Interviewer: How does a binder grip a surface made mostly of strands, where oily side chains lie among charged ones? That is the problem posed by this site on a peptidase propeptide and YPEB domain-containing protein from Salibacterium.

The target sequence is: MKRWMLIVAVMISVAFPHVGDAESLNEVFLFKATVEADEGTYHWEYNSPDNFEYHVNGKAMHGEKAKQQVEDMYENISLSQDMDKEAIARAFQNAGYEEMSRIDVRWQDENGDLYTWLWDENQE

The starting minibinder, 88 residues long, is: QLVKYQAVGYVEYDRNNEPEKLIFMVRPKKKGAALLAEIEVKMPAEELRKFEPEKIDFDAPDDPEAGVRAAEEELRARGLEPKARFAQ

Here is the predicted structure of the unmutated complex.
Amino acid sequence: MKRWMLIVAVMISVAFPHVGDAESLNEVFLFKATVEADEGTYHWEYNSPDNFEYHVNGKAMHGEKAKQQVEDMYENISLSQDMDKEAIARAFQNAGYEEMSRIDVRWQDENGDLYTWLWDENQE
Amino acid sequence: QLVKYQAVGYVEYDRNNEPEKLIFMVRPKKKGAALLAEIEVKMPAEELRKFEPEKIDFDAPDDPEAGVRAAEEELRARGLEPKARFAQ
Repeated sequence: MKRWMLIVAVMISVAFPHVGDAESLNEVFLFKATVEADEGTYHWEYNSPDNFEYHVNGKAMHGEKAKQQVEDMYENISLSQDMDKEAIARAFQNAGYEEMSRIDVRWQDENGDLYTWLWDENQE
Repeated sequence: QLVKYQAVGYVEYDRNNEPEKLIFMVRPKKKGAALLAEIEVKMPAEELRKFEPEKIDFDAPDDPEAGVRAAEEELRARGLEPKARFAQ
């Protein structure tokens, strides 16, 4: 097995499809995602309390535009601890990224627990 | 005088999805705490493949440099030798 997803998570509440809004970005410590696709490589990063980075092919966007991009993507993919890597890939596909080859996501929730996902189009 | 910190470790992968390095993120253990530093730890690739995310809690003076230094000492106590750190 050359590639595998590292998920250390157990879902505690599964009966509530709407437990309120997903954890807001200002409640978590870290959201970091990189998507490699045919049209380019995209990177979104949030570190608490107010550090935002957005890169397209290594070119950084700054300020409110970067914050907006990161907040929008975080809201669109709706992370939860029980998602598997296929769910992560579907979320980015639904957000408009097609022909993806690699997705790397890191999320540290409000309790400090870290979750990681690595999806690769060629992995098994 | 002492406050709580956390060091959370994870593996970074290269473009070929091979494990490249182990990073520990150091923060005060409080809501909204800023990232103080990233500590790179050197480890052979075969050990990196087995590494699972780890959260290390520890106490240190309420001073960012002291917190990061204490994190490095906690790592050394676990046999994890810091290679480099990148302050934030």

Designer: It has to cover the oily groups while leaving the charges with partners or water. All structures and binding changes here are computed predictions, unconfirmed by measurement.

Interviewer: In which direction does the binder replacement Q6F push binding?

Designer: Sharply upward, in the prediction. On the binder's first strand, Q6 only grazes target F29, Q108 and G112, whereas F6 rests against F29 and G112. A flat ring probably suits a patch formed by another ring and a glycine's exposed backbone. This mutant becomes the current lead.

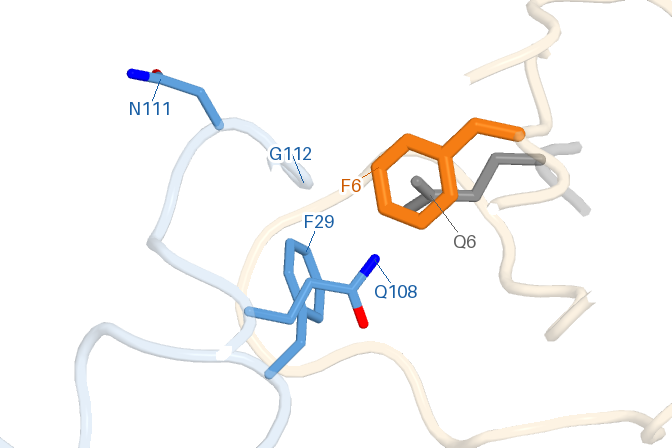
Q6F is shown with the old side chain in gray, the new one in orange, and target F29, Q108, N111 and G112 in blue. Dashes in these pictures mark polar contacts in a single prediction; some don't hold up in repeat predictions, and the text doesn't count them.

Interviewer: Does R15K with A34P leave affinity intact?

Designer: Yes, predicted affinity is intact. Both are loop positions, and before and after, 15 only skims target R102 while 34 skims target S48 and P49. Binder N17 loses its contact with target Q123 at no apparent cost. Neither replacement is kept.

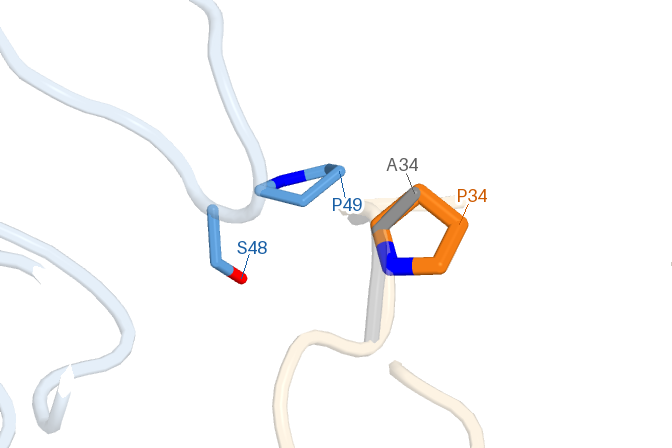
A34P is shown beside target S48 and P49.

Interviewer: Should A34P with K50E be considered a gain-of-binding mutant?

Designer: No, it is computed to be neutral. The proline again just brushes target S48 and P49. Position 50, in the binder's first helix, has no lasting target contact with either charge, which may explain the indifference. The current lead stays.

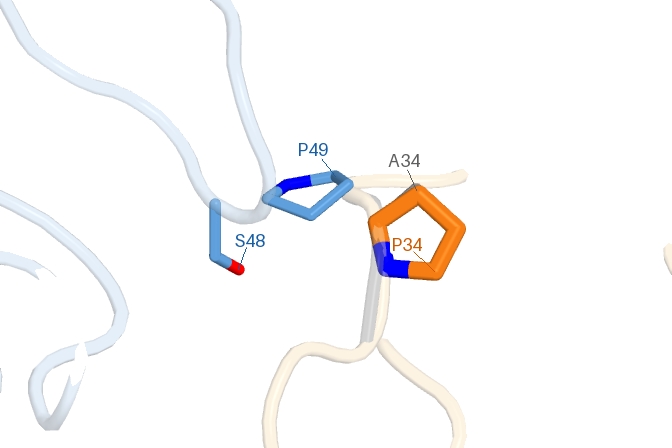
A34P is drawn with target S48 and P49.

Interviewer: Can you tell me whether F6R with G32T improves or worsens binding?

Designer: It worsens predicted binding greatly, and is discarded. No reliable bound arrangement emerges, so the new contacts are unknown. Trading the ring that lies on target F29 and G112 for a charged chain is a plausible cause, but changing the binder's loop glycine near target F29, S48 and P49 could also matter.

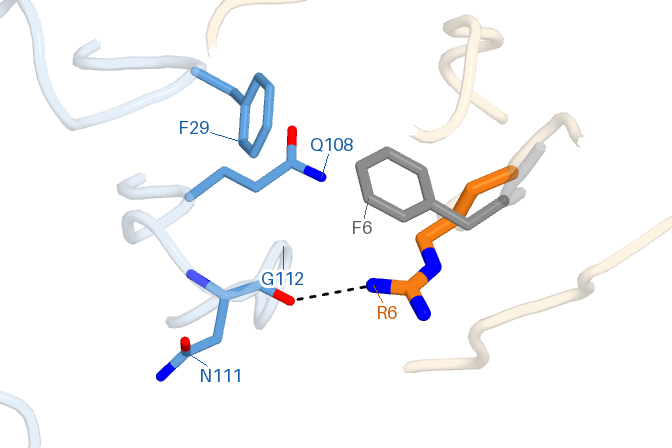
F6R is shown with target F29, Q108, N111 and G112.

Interviewer: What is the impact of F6L with G32N on binding strength?

Designer: Modelled strength decreases, so the current lead stays. L6 makes only glancing contact with target F29, N111 and G112, and N32 remains peripheral. Binder A33 settles onto target F29, but binder Y13 leaves target L118. Greasiness alone may not substitute for a ring at 6, though the effect of G32N is not separated.

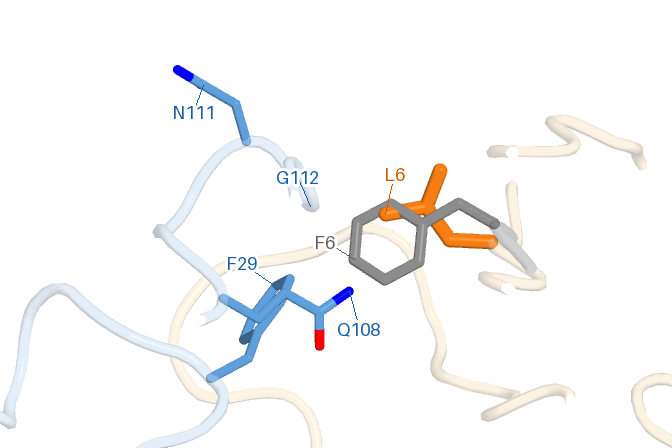
F6L is shown with target F29, Q108, N111 and G112.

Interviewer: Which way does R15Y with L35Q push binding?

Designer: Steeply downward, by prediction, and both are dropped. The mutant has no dependable placement on the target. In the current lead these loop residues hardly reach it, 15 near target R102 and 35 near target N47 and S48, so the contacts do not explain the loss.

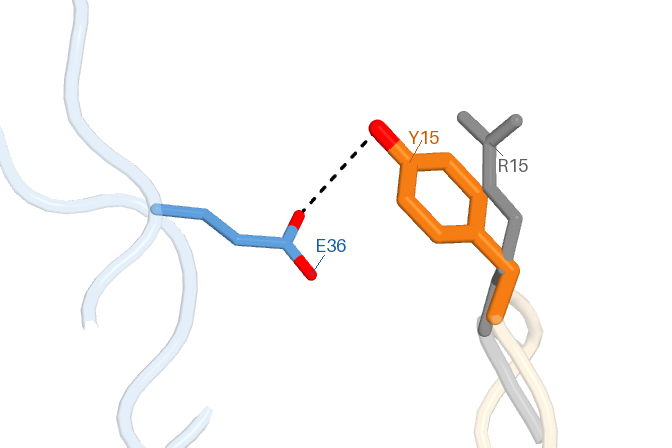
R15Y is shown with target E36.

Interviewer: Does A34P alone leave affinity intact?

Designer: Yes, computed affinity holds. Proline sits as lightly against target S48 and P49 as alanine does. The loop seems to accept a stiffer backbone without profiting, and A34 stays.

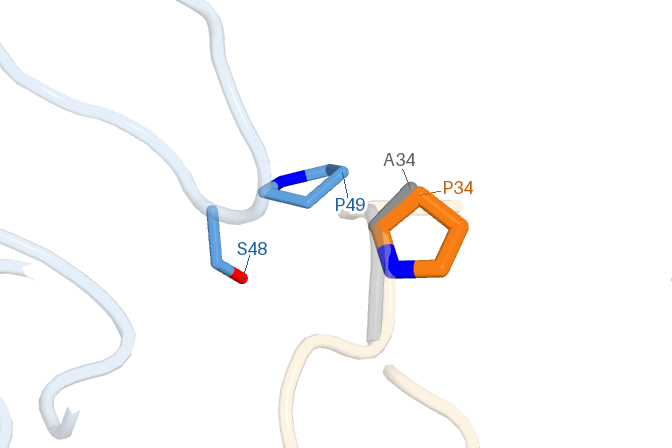
A34P appears next to target S48 and P49.

Interviewer: Is V8H with R27S a gain-of-binding mutant?

Designer: No, it is predicted to lose heavily, with no trustworthy bound structure. In the current lead, V8 on the first strand lies against target L114. R27, on the second, leans on target F29 and hydrogen-bonds to its backbone and to target N47, S48 and Q108. A bulkier, polar histidine may fit poorly, and serine is probably too short for that network. Either could be responsible, and neither is kept.

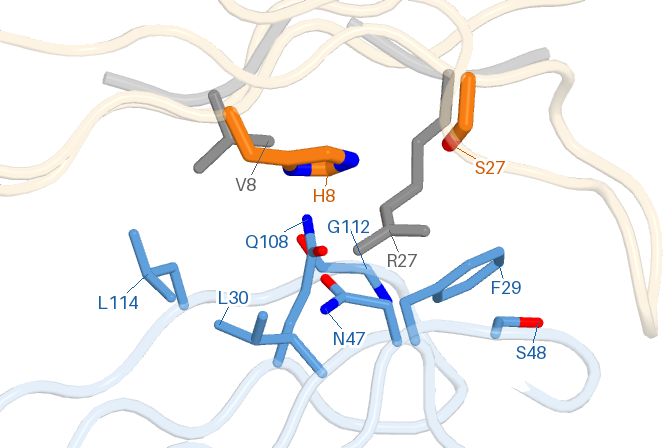
V8H and R27S are shown with target F29, N47, S48, Q108 and L114.

Interviewer: Does E12I with D14G improve or worsen binding?

Designer: It worsens it in the model, so both are set aside. On the first strand, isoleucine cannot keep E12's salt bridge to target R106. In the following loop, G14 loses the backbone hydrogen bond to target R102, perhaps through added flexibility. Binder Y13 and N17 also stop nestling against target L118 and Q123, respectively. The blame cannot be divided.

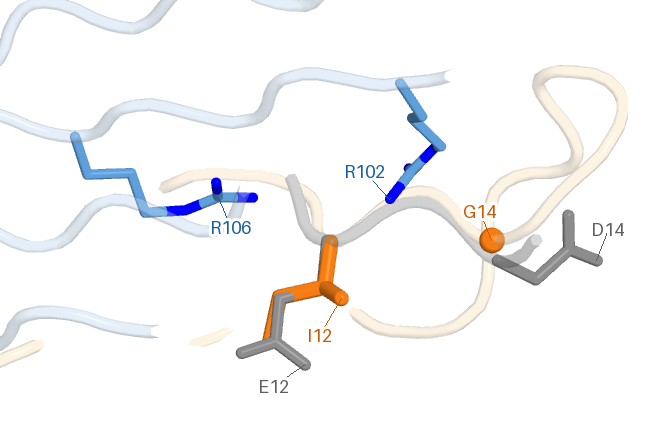
E12I and D14G are shown with target R102 and R106.

Interviewer: Identify the impact of V8T with K55R on binding strength.

Designer: Predicted strength is essentially unaffected. Threonine, shaped like valine, stays against target L114 and adds a hydrogen bond to target Q108. On the fourth strand, R55 preserves lysine's salt bridge to target D113 and its bond to the target N111 backbone, but not its fit against G112. Binder N17 and R27 lose bonds to target Q123 and Q108, so gains and losses may cancel. The current lead stays.

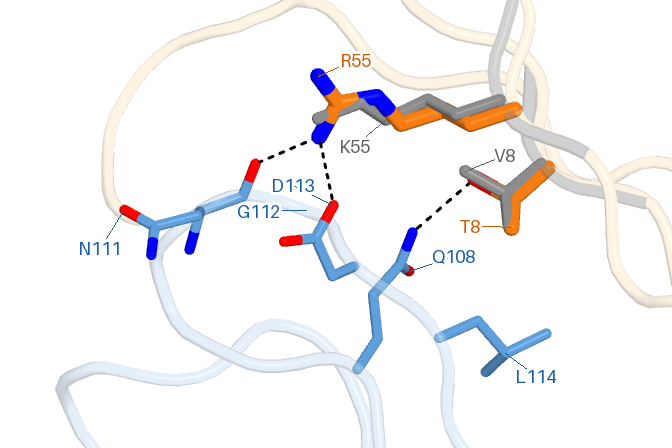
V8T and K55R are shown with target Q108, N111, G112, D113 and L114.

Interviewer: In which direction does R15K with P53G push binding?

Designer: Strongly upward, as computed, and this mutant becomes the current lead. Where R15 only skims target R102, K15 forms a salt bridge with target E36. Position 53, on the fourth strand, goes from no stable contact to brushing target L114. Binder Y10 gains packing with target L30 and a hydrogen bond to target K32, and binder V11 gains a backbone hydrogen bond to target R106. Meanwhile, binder D14 loses its bond to target R102, and binder N17 its bonds to target D120 and Q123.

R15K is neutral alongside A34P, so removing the rigid P53 may be what lets the strands settle differently. Neither replacement is seen alone, however.

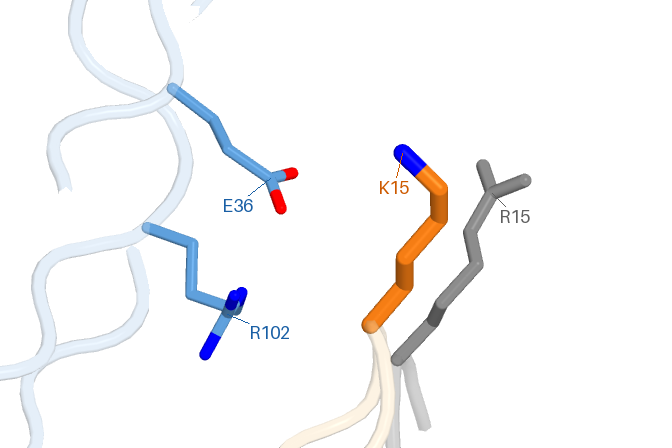
R15K is shown with target E36 and R102.

Interviewer: Does N16H with E52T leave affinity intact?

Designer: No, expected affinity drops sharply, and the pair is discarded. Binder loop residue E52 forms a salt bridge with target R106, and both lies against and hydrogen-bonds to target T116. The shorter, uncharged threonine does none of this, and the contacts just gained by binder Y10 and V11 vanish. Loop position 16 loses only a faint touch on target D120, so E52T is the likelier cause.

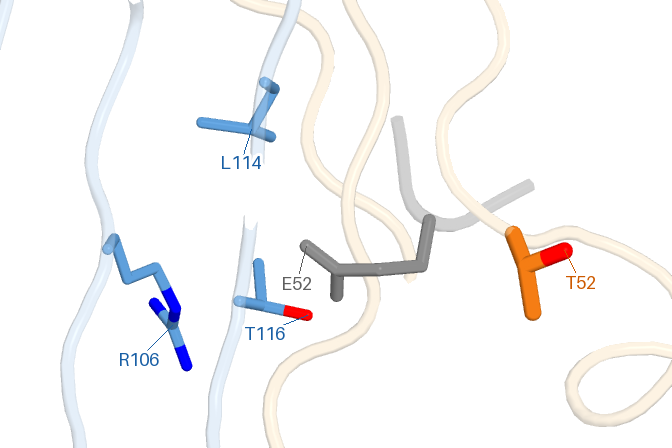
E52T is shown with target R106, L114 and T116.

Interviewer: Should N16H with R27T count as a gain-of-binding mutant?

Designer: No, predicted binding is neutral, and the current lead stays. H16 grazes target D120 as asparagine does. T27 gives up the hydrogen bonds to target F29, N47 and S48 but still leans on F29. That packing may matter more than the bonds, at least in this lead.

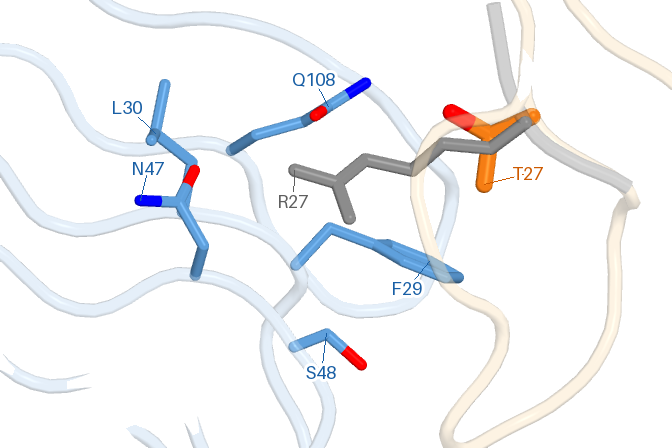
R27T is shown with target F29, L30, N47, S48 and Q108.

Interviewer: Can you tell me whether D14Y with N17Y improves or worsens binding?

Designer: Neither; it looks neutral in the model. In this loop, position 14 still hardly meets target R102. Y17 keeps asparagine's hold on R102, spreads over target L118 and D120, and hydrogen-bonds to the backbone of target I103 and W119. Binder K15 adds a backbone bond to R102. The contacts do not explain why this brings no gain, and neither tyrosine is kept.

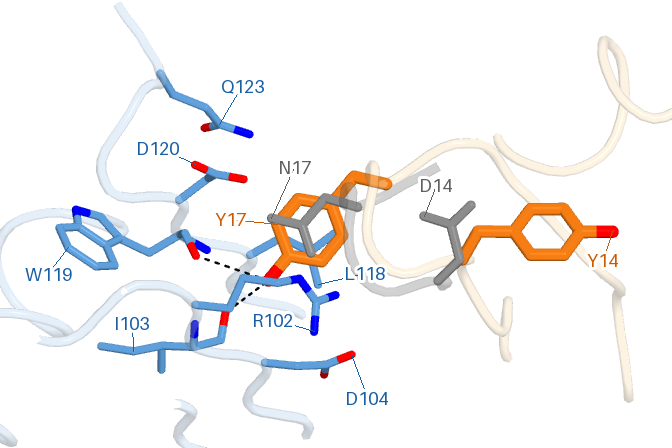
D14Y and N17Y are shown with target R102, I103, L118, W119 and D120.

Interviewer: What impact does K55Q have on binding strength?

Designer: Computed strength is about the same. Glutamine only skirts target N111, G112 and D113, giving up lysine's hydrogen bond, packing and salt bridge. Perhaps water compensates for the lost polar partners. K55 stays.

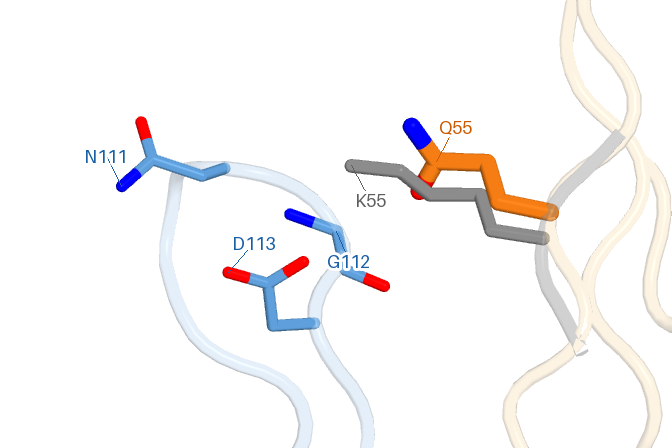
K55Q is shown with target N111, G112 and D113.

Interviewer: Which way does E52L push binding?

Designer: Far downward, by prediction, so E52 stays. Leucine cannot pair with target R106 and scarcely reaches target T116. Binder N17 regains its bond to target D120, but binder Y10 and V11 lose the same contacts as in the E52T mutant. This replacement isolates position 52, and suggests that its carboxylate holds target R106 where the binder's first strand can engage it.

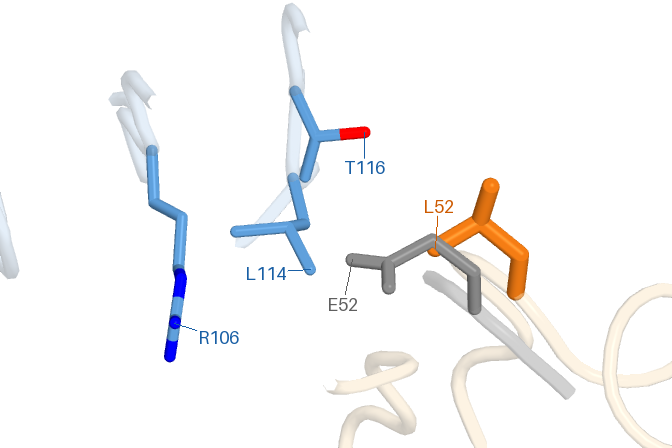
E52L is shown with target R106, L114 and T116.

Interviewer: Which design comes out best overall?

Designer: The one carrying Q6F, R15K and P53G, which has a confidently modelled interface and is predicted to bind far better than the start.

Its sequence is: QLVKYFAVGYVEYDKNNEPEKLIFMVRPKKKGAALLAEIEVKMPAEELRKFEGEKIDFDAPDDPEAGVRAAEEELRARGLEPKARFAQ

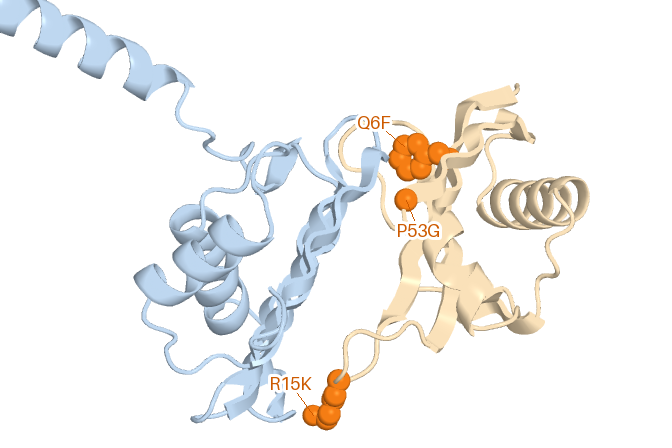
The whole complex shows the target in pale blue and the binder in pale orange, with Q6F, R15K and P53G as orange spheres.

Interviewer: So what does this target want from a binder?

Designer: Most clearly, the predictions favor an aromatic ring at binder position 6, against target F29 and G112, and a glutamate at 52, paired with target R106 and T116. A small branched residue at binder 8, valine or threonine, suits target L114. Binder Y10, Y13 and M25 cover the target's leucines, though they are never varied. Lysine at 15, reaching target E36, is favored together with glycine at 53.

Binder 34 and 55 are more forgiving, 27 accepts a threonine that still meets target F29, and extra contact at 17 need not help. The predictions argue against removing the ring at 6 or the acid at 52, and against the pairs V8H with R27S, R15Y with L35Q, and E12I with D14G.